Side-chain variants of a nanobody against a fungal Inhibitor I9 domain

A site that joins a β-strand to a helix asks a binder to satisfy backbone hydrogen bonds while fitting an uneven mix of nonpolar, polar and charged side chains. Such a site lies on the target, the Inhibitor I9 domain of the subtilisin-like protease CPC735_005570 from Coccidioides posadasii. All structures and effects on binding described here are a prediction model's presumably reasonable estimates, and none has been measured.

Target sequence: SYIVVMRDGLSTDAFNSHTTQISGFRNEDRNVKASLKKTFDLNGLKGYSGTFDEATIRQIANDPAVKYIEHDRI

Starting nanobody: QVQLQESGGGLVQAGGSLRLSCTTSGRNLLIRLNSWFRQAPGEEREFVGAIRWADDTTYYADSVKGRFTISRDNAKNTFYLQMNSLKTEDTAVYYCAAGGQSRDPRSGEYDYWGQGTQVTVSS

Co-folded model of the target and the binder:
């Protein structure tokens, strides 16, 4: 799984637009999985966790609204 | 907290080669753009090149095309600047940077910057 951290100062509208877009990636291909599990907004620090296939993670990583992605491992 | 550290700088003769490394803290981080800039004394910081994580697309300033190559080793959280055919005008402090709010890798608007490593090219 992954933790996606959004850019500082990203508006709530822009954050919601991003997560809506990511949630939509699961709709067209057979087993392309994007499973957004939890969003957070902690004093302006916005982000989300989920499970994403490599194609989806590459799209997320290329979005300028994303600050960084951390692979959630033990 | 994301931190960047350059290494590999030093003194080299013109025509020689040098490889710089930029290591990112926080293992398994995926950052959209990773770039190199340089600054000579009394001059503005200048874009050198960048690599995009998503597809390994590379970008170079015209002054270094064909001589410098950027690559990445994800297992080591490190990206590199291979500098060949060095010229005295390549003398500068080299900075690595990561992140970026702009879609233009040349813009200089990066979230994280290293401390810099000196490269000196003697004739």
């Amino acid at each position: 799984s992954y933790i996606v951290v959004m850019r500082d100062g990203l508006s709530t509208d822009a954050f919601n637009s991003h997560t809506t877009q990511i949630s939509g990636f699961r709709n067209e291909d057979r087993n392309v999985k994007a499973s957004l599990k939890k969003t957070f907004d902690l004093n302006g620090l916005k982000g989300y966790s989920g499970t994403f296939d490599e194609a989806t993670i590459r799209q997320i990583a290329n979005d300028p609204a994303v600050k960084y992605i951390e692979h959630d491992r033990i | 907290q994301v931190q960047l550290q350059e290494s590999g700088g030093g003194l080299v003769q013109a025509g020689g080669s040098l490889r710089l490394s930029c290591t990112t803290s926080g293992r398994n981080l995926l950052i959209r753009l990773n770039s190199w800039f340089r600054q000579a004394p009394g001059e503005e910081r200048e874009f050198v090149g960048a690599i995009r994580w998503a597809d390994d697309t590379t970008y170079y300033a015209d002054s270094v095309k064909g001589r410098f190559t950027i690559s990445r080793d994800n297992a080591k959280n490190t990206f590199y600047l291979q500098m060949n055919s060095l010229k005295t005008e390549d003398t500068a402090v080299y900075y690595c940077a990561a992140g970026g709010q702009s879609r233009d890798p040349r813009s200089g608007e990066y979230d994280y910057w290293g401390q810099g490593t000196q490269v000196t090219v003697s004739s």

Numbering is sequential along each chain and follows no antibody scheme. Initially, the binder's CDR1 loop lies along target strand residues Tyr68 to His71, CDR2 meets the target helix around Arg58, and CDR3 reaches target loop residues Arg7 and Pro64. Every mutation is made in the binder, and each round starts from the best design so far and is compared with it.

The first round puts phenylalanine in place of Leu30 and arginine in place of Asp55. Leu30 rests against target Ile69 and shares a backbone hydrogen bond with it, while Asp55 has no steady contact. The takeaway is that predicted binding deteriorates. The variant cannot be placed reliably on the target. An aromatic ring may crowd the strand pairing, but either mutation could be responsible.

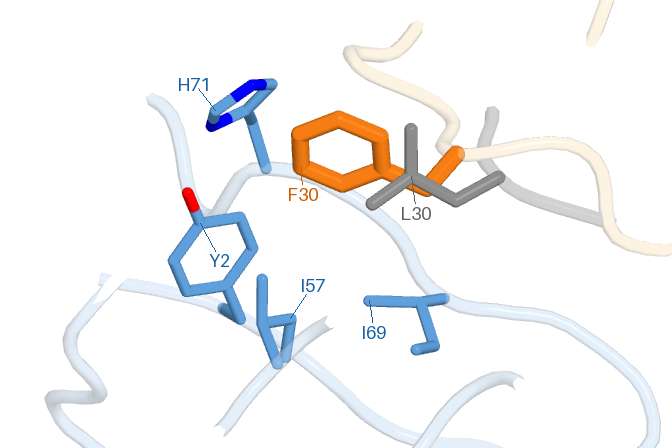
Phenylalanine (orange) in place of Leu30 (gray), with target Tyr2, Ile57, Ile69 and His71 in blue. The close-ups each come from a single predicted structure, whose polar contacts are dashed; some don't hold up in repeat predictions, and the text doesn't count them.

Next comes asparagine in place of Gln101, a CDR3 residue that lies against target Arg7. The substitution reduces predicted affinity for the target. No dependable binding geometry emerges, so contacts cannot explain why the shorter amide does worse.

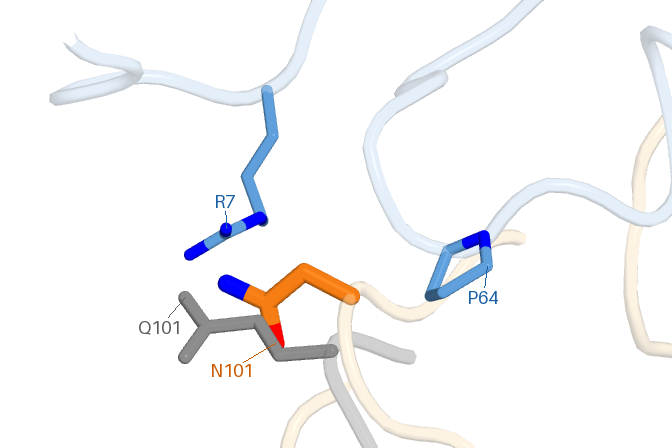
Asparagine in place of Gln101, with target Arg7 and Pro64.

Asparagine in place of Gln101, beside target Arg7, is then paired with asparagine in place of Asp55, which has no regular partner. The pair makes modelled binding weaker. The binder's position is again uncertain, and removing the charge at 55 does not appear to rescue the mutation at 101.

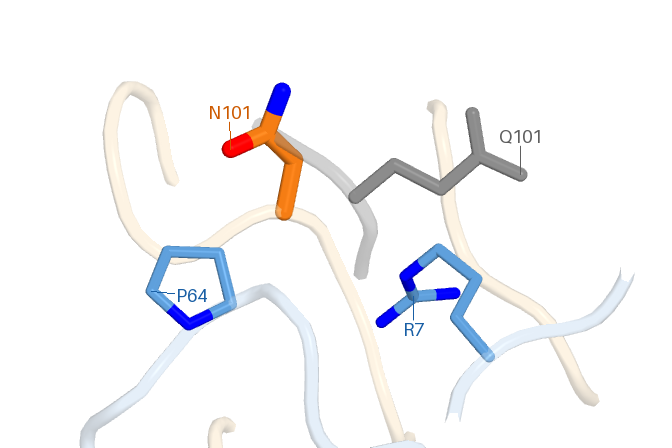
Asparagine in place of Gln101, overlaid on the earlier design's pose, with target Arg7 and Pro64.

The following round tests isoleucine in place of Asn28, which touches target His71 and pairs with its backbone. Here computed binding deteriorates, and the starting design stays in use. No trustworthy complex is obtained. One possibility is that a nonpolar side chain branching next to the backbone suits this part of CDR1 poorly.

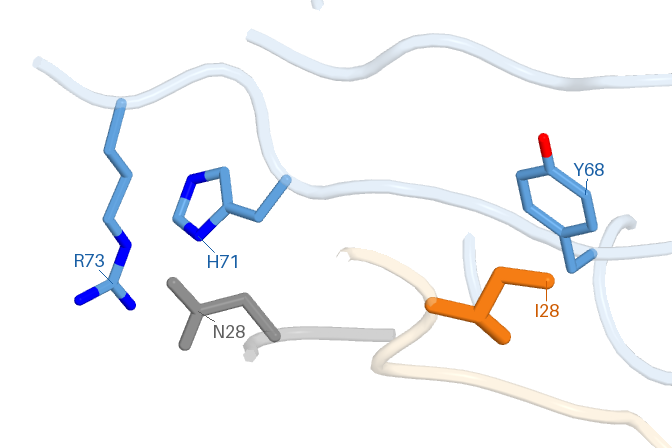
Isoleucine in place of Asn28, overlaid on the earlier design's pose, with target Tyr68, His71 and Arg73.

In CDR2, tyrosine in place of Trp53 changes the ring that covers Ile57, Arg58 and Ala61 on the target helix. The substitution enhances predicted affinity and is carried forward. Tyr53 keeps those contacts and adds a hydrogen bond to target Arg58 involving the backbone. The smaller ring may let the loop settle more favorably against the helix.

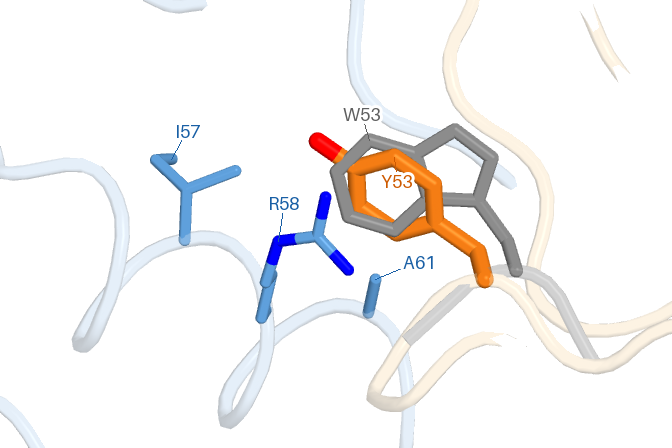
Tyrosine in place of Trp53, with target Ile57, Arg58 and Ala61.

Aspartate in place of Gly100 adds a side chain where the CDR3 backbone hydrogen-bonds to target Arg7. It makes expected binding weaker. Asp100 finds no steady partner, and binder Gln101 also loses its contact with Arg7. Although an acid could pair with arginine, the loop probably relies on glycine's small size or flexibility to approach it.

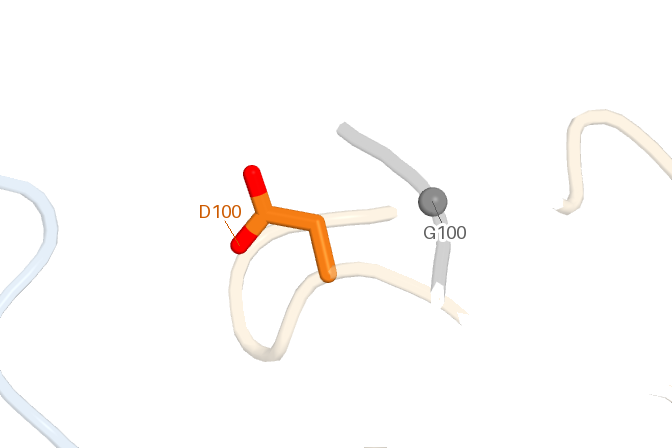
Aspartate in place of Gly100, with the old binder overlaid on the new pose and no target residue near enough to draw.

Valine in place of Arg32 alters a CDR1 residue that leans on target Ala61 and Asn62. The result is that predicted binding deteriorates sharply. The model finds no convincing arrangement of the two proteins. A short, branched side chain plausibly cannot reach the end of the helix as arginine does.

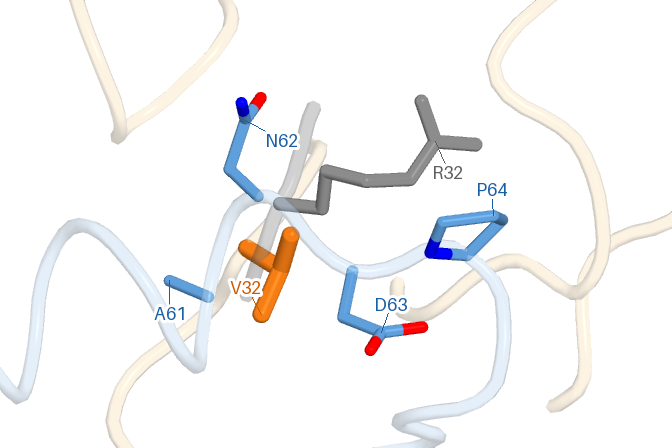
Valine in place of Arg32, with target Ala61, Asn62, Asp63 and Pro64.

Another round combines phenylalanine in place of Tyr53, which contacts target Ile57, Arg58 and Ala61, with asparagine in place of Gln101, which contacts target Arg7. These substitutions reduce computed affinity. Phe53 loses Ile57 but keeps the other contacts, including the backbone hydrogen bond, and Asn101 still reaches Arg7. Because Asn101 is unfavorable alone in an earlier round, the loss cannot be assigned to the missing hydroxyl.

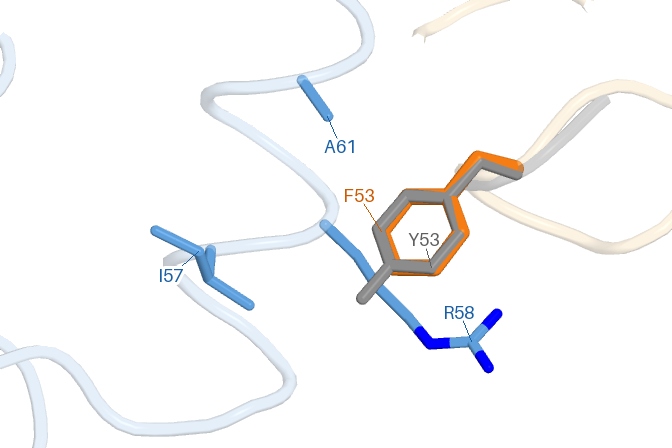
Phenylalanine in place of Tyr53, with target Ile57, Arg58 and Ala61.

Proline in place of Ile31 comes with asparagine in place of Arg32. Ile31 only grazes target Lys67 and Tyr68, whereas Arg32 sits against target Ala61 and Asn62. Together the mutations make predicted binding weaker. Pro31 has no lasting contact, and Asn32 leaves the helix and merely brushes target Arg7. Lost helix packing, a constrained backbone or both may account for this.

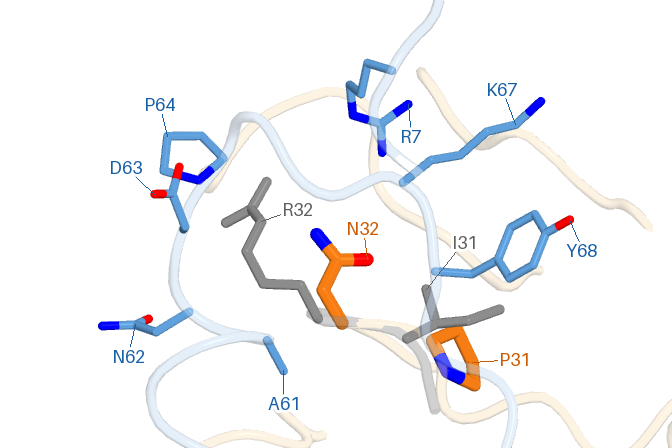
Proline in place of Ile31 and asparagine in place of Arg32, with target residues including Arg7, Ala61, Asn62, Lys67 and Tyr68.

Histidine in place of Arg27 is tested alongside serine in place of Ala54. Arg27 forms a salt bridge with target Glu70, while Ala54 touches target Asn62 and makes a backbone hydrogen bond to target Arg58. On balance, modelled binding deteriorates. His27 only skims target Glu70 and His71. Ser54 contacts Arg58 and Asn62, but its hydrogen bond now goes to Asn62. The lost salt bridge is a likely cost, though the two mutations are not separated.

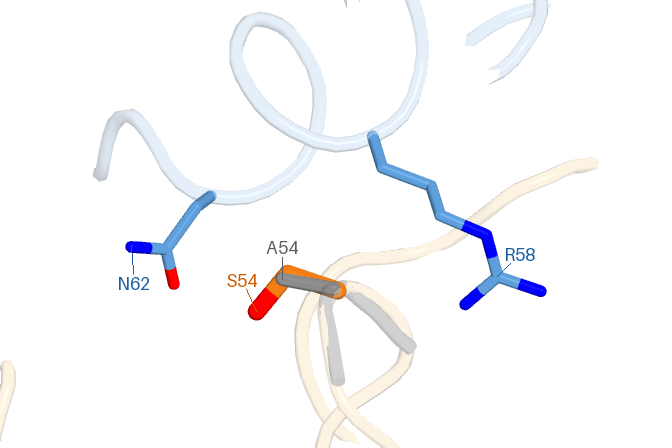
Serine in place of Ala54, with target Arg58 and Asn62.

Glutamate in place of Arg32 reverses the charge beside target Ala61 and Asn62. The substitution greatly reduces predicted affinity, and no reliable pose remains. Repulsion from nearby target Asp63 could contribute, but neutral valine also does badly, so losing arginine's reach and packing may matter as much.

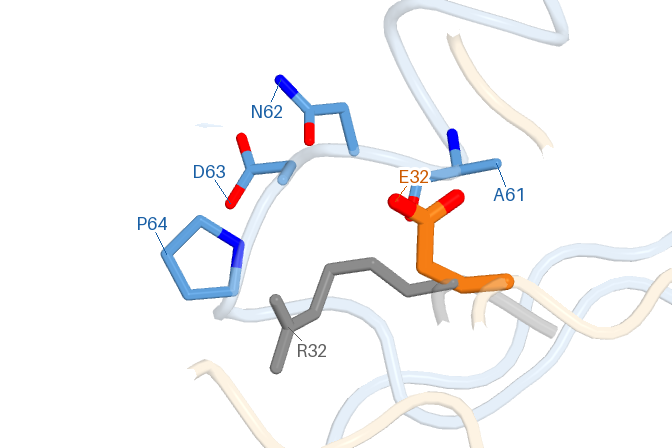
Glutamate in place of Arg32, with target Ala61, Asn62, Asp63 and Pro64.

Proline in place of Arg32 changes the same contact with target Ala61 and Asn62. It makes computed binding weaker. Pro32 lies against target Val66 and Lys67 instead. These new contacts apparently do not make up for the hold that arginine has on the helix.

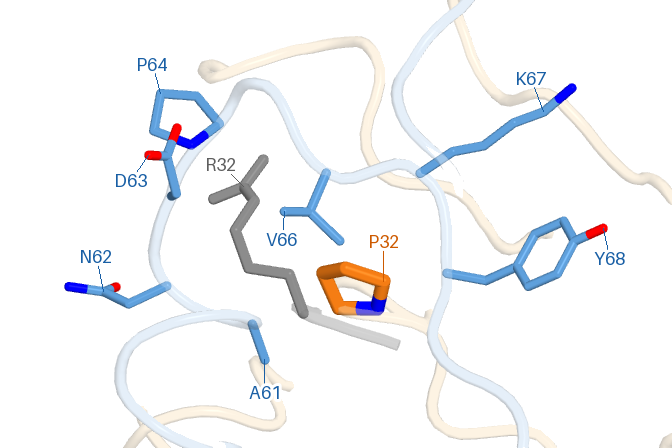
Proline in place of Arg32, with target residues including Ala61, Asn62, Val66 and Lys67.

The next round puts phenylalanine in place of Ile31, which lightly touches target Lys67 and Tyr68, and glutamine in place of Arg103, which rests on target Pro64. The takeaway is that predicted binding improves, and both mutations are kept. Phe31 packs against Tyr68, while Gln103 has no steady contact. Packing between the aromatic rings is a plausible source of the gain, but neither mutation is tested alone.

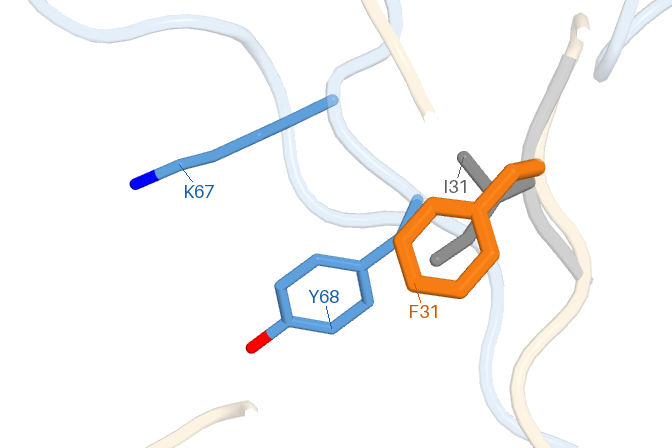
Phenylalanine in place of Ile31, with target Lys67 and Tyr68.

Isoleucine in place of Leu30 moves a branch point in the residue that touches target Ile69 and pairs with its backbone. The substitution enhances modelled affinity and joins the best design so far. Ile30 retains both interactions, while binder Tyr53 loses contact with target Ile57. The contacts do not explain the gain, although isoleucine's preference for extended backbones may steady the strand pairing.

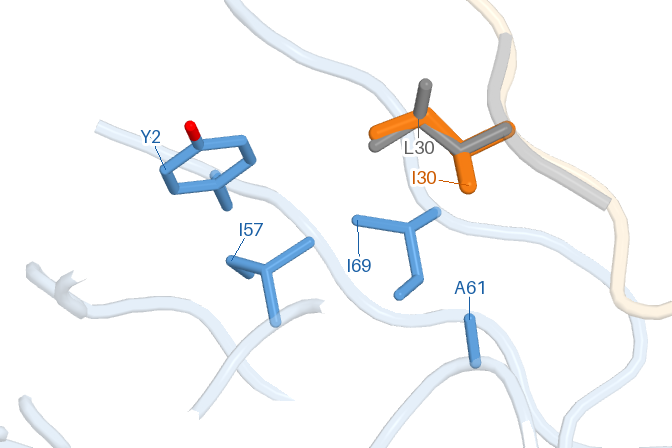
Isoleucine in place of Leu30, with target Tyr2, Ile57, Ala61 and Ile69.

Serine in place of Asn28 shortens a residue that now touches target Arg73 as well as His71. It makes predicted binding about the same, so Asn28 stays. Ser28 loses Arg73 but keeps the packing and backbone hydrogen bond with His71, which suggests that the Arg73 contact adds little.

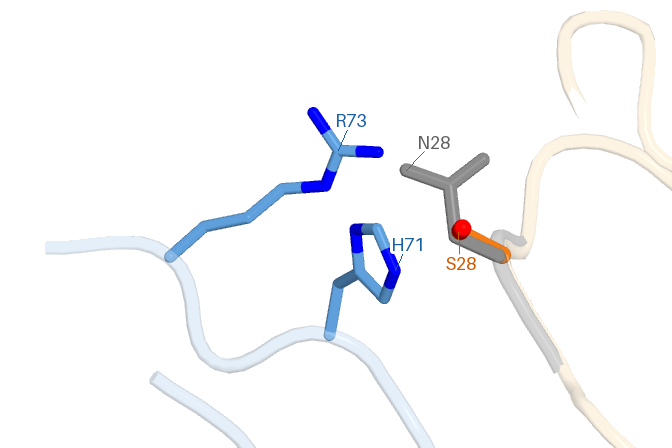
Serine in place of Asn28, with target His71 and Arg73.

Tyrosine in place of Asn28 brings a large ring to the same spot beside target His71 and Arg73. Computed binding holds roughly steady, and Asn28 is again retained. Tyr28 preserves both His71 interactions and gives up Arg73. Size therefore seems secondary to backbone pairing. Isoleucine's earlier result may reflect its branching or the different design in which it is tested.

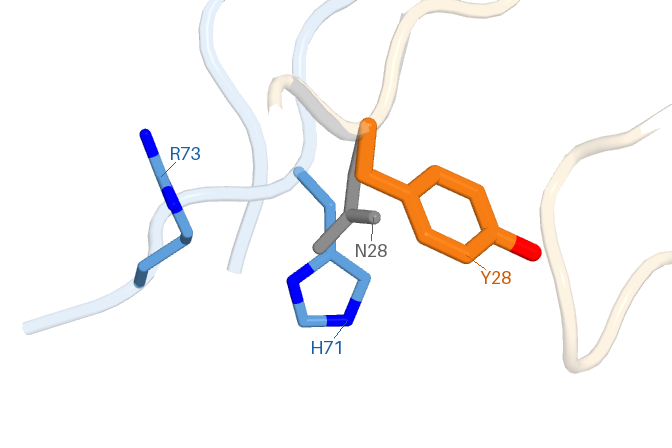
Tyrosine in place of Asn28, with target His71 and Arg73.

Serine in place of Arg52 is combined with proline in place of Ala54. Arg52 makes glancing contact with target Asn62, while Ala54 rests on that residue and hydrogen-bonds to target Arg58. The substitutions greatly reduce expected affinity. Ser52 has no steady contact, and Pro54 keeps the backbone bond but shifts its packing from Asn62 to Arg58. Binder Tyr112 gains a hydrogen bond to target Lys67, but binder Tyr53 loses its bond to Arg58, and binder Val2 and Arg32 part from target Tyr68 and Ala61, respectively. Such scattered changes suggest that one or both mutations shift the whole binder.

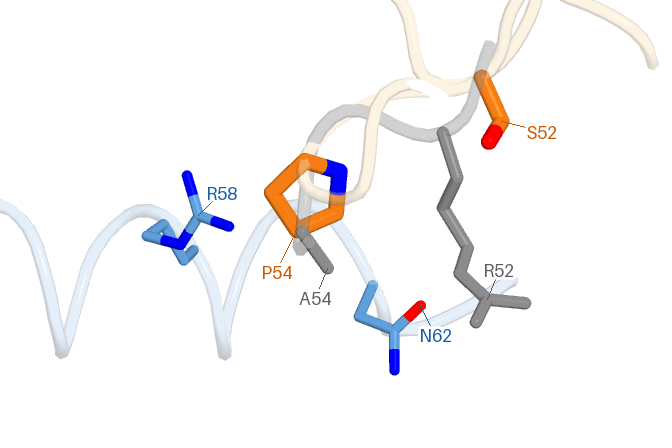
Serine in place of Arg52 and proline in place of Ala54, with target Arg58 and Asn62.

Aspartate in place of Ala54 introduces a charge at the contact with target Arg58 and Asn62. It makes predicted binding weaker. Asp54 keeps the backbone bond, touches both residues and adds a hydrogen bond to Asn62, yet binder Tyr112 loses contact with target Tyr68. That loss, or the cost of stripping water from a carboxylate, may outweigh the local gains.

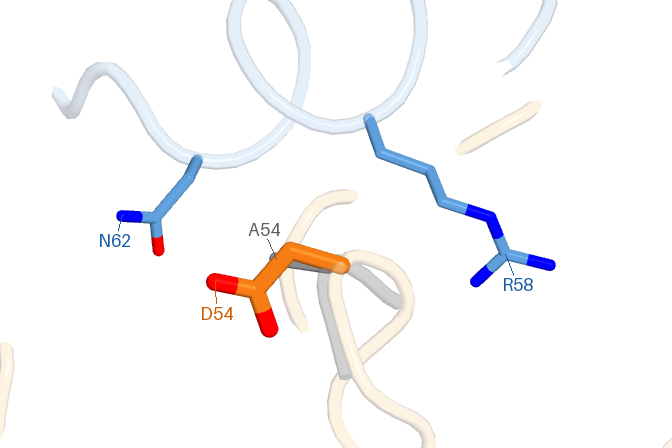
Aspartate in place of Ala54, with target Arg58 and Asn62.

The best design overall carries isoleucine in place of Leu30, phenylalanine in place of Ile31, tyrosine in place of Trp53 and glutamine in place of Arg103. Its predicted binding is far better than that of the starting design, and its interface is modelled with confidence.

Final nanobody: QVQLQESGGGLVQAGGSLRLSCTTSGRNLIFRLNSWFRQAPGEEREFVGAIRYADDTTYYADSVKGRFTISRDNAKNTFYLQMNSLKTEDTAVYYCAAGGQSQDPRSGEYDYWGQGTQVTVSS

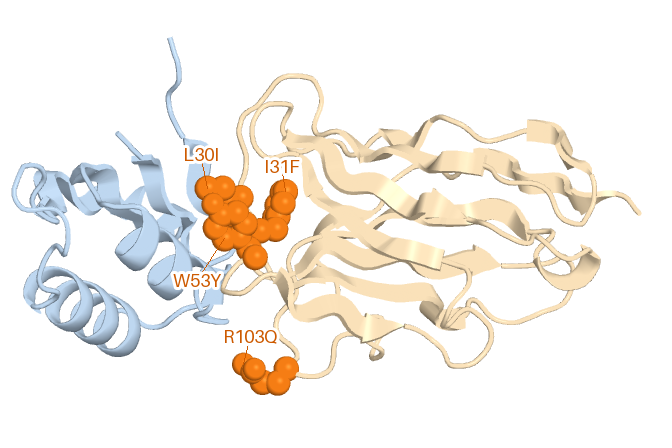
The final complex, with the target pale blue, the binder pale orange and the side chains that differ from the start as orange spheres.

The predictions favor a binder whose CDR1 pairs with the target strand, through backbone bonds from positions 28 and 30 to target His71 and Ile69. Position 28 accepts asparagine, serine or tyrosine, and position 30 does better with isoleucine than leucine. Around them, binder Arg27 supplies a positive charge for target Glu70, while nonpolar Leu29 and aromatic Phe31 cover target Tyr68 with help from binder Val2 and Tyr112. Against the target helix, the favored binder residues are a long, positive arginine at 32, tyrosine at 53 and a small alanine at 54. In CDR3, Gly100 and Gln101 are preferred near target Arg7, whereas the contact from position 103 appears dispensable, at least alongside Phe31.

The predictions argue against replacing binder Arg32, especially with valine or glutamate, and strongly against combining Ser52 with Pro54. They also disfavor aspartate at 54 or 100 and, in the starting design, isoleucine at 28 or asparagine at 101. An added local hydrogen bond is no assurance of better predicted binding when contacts elsewhere are lost.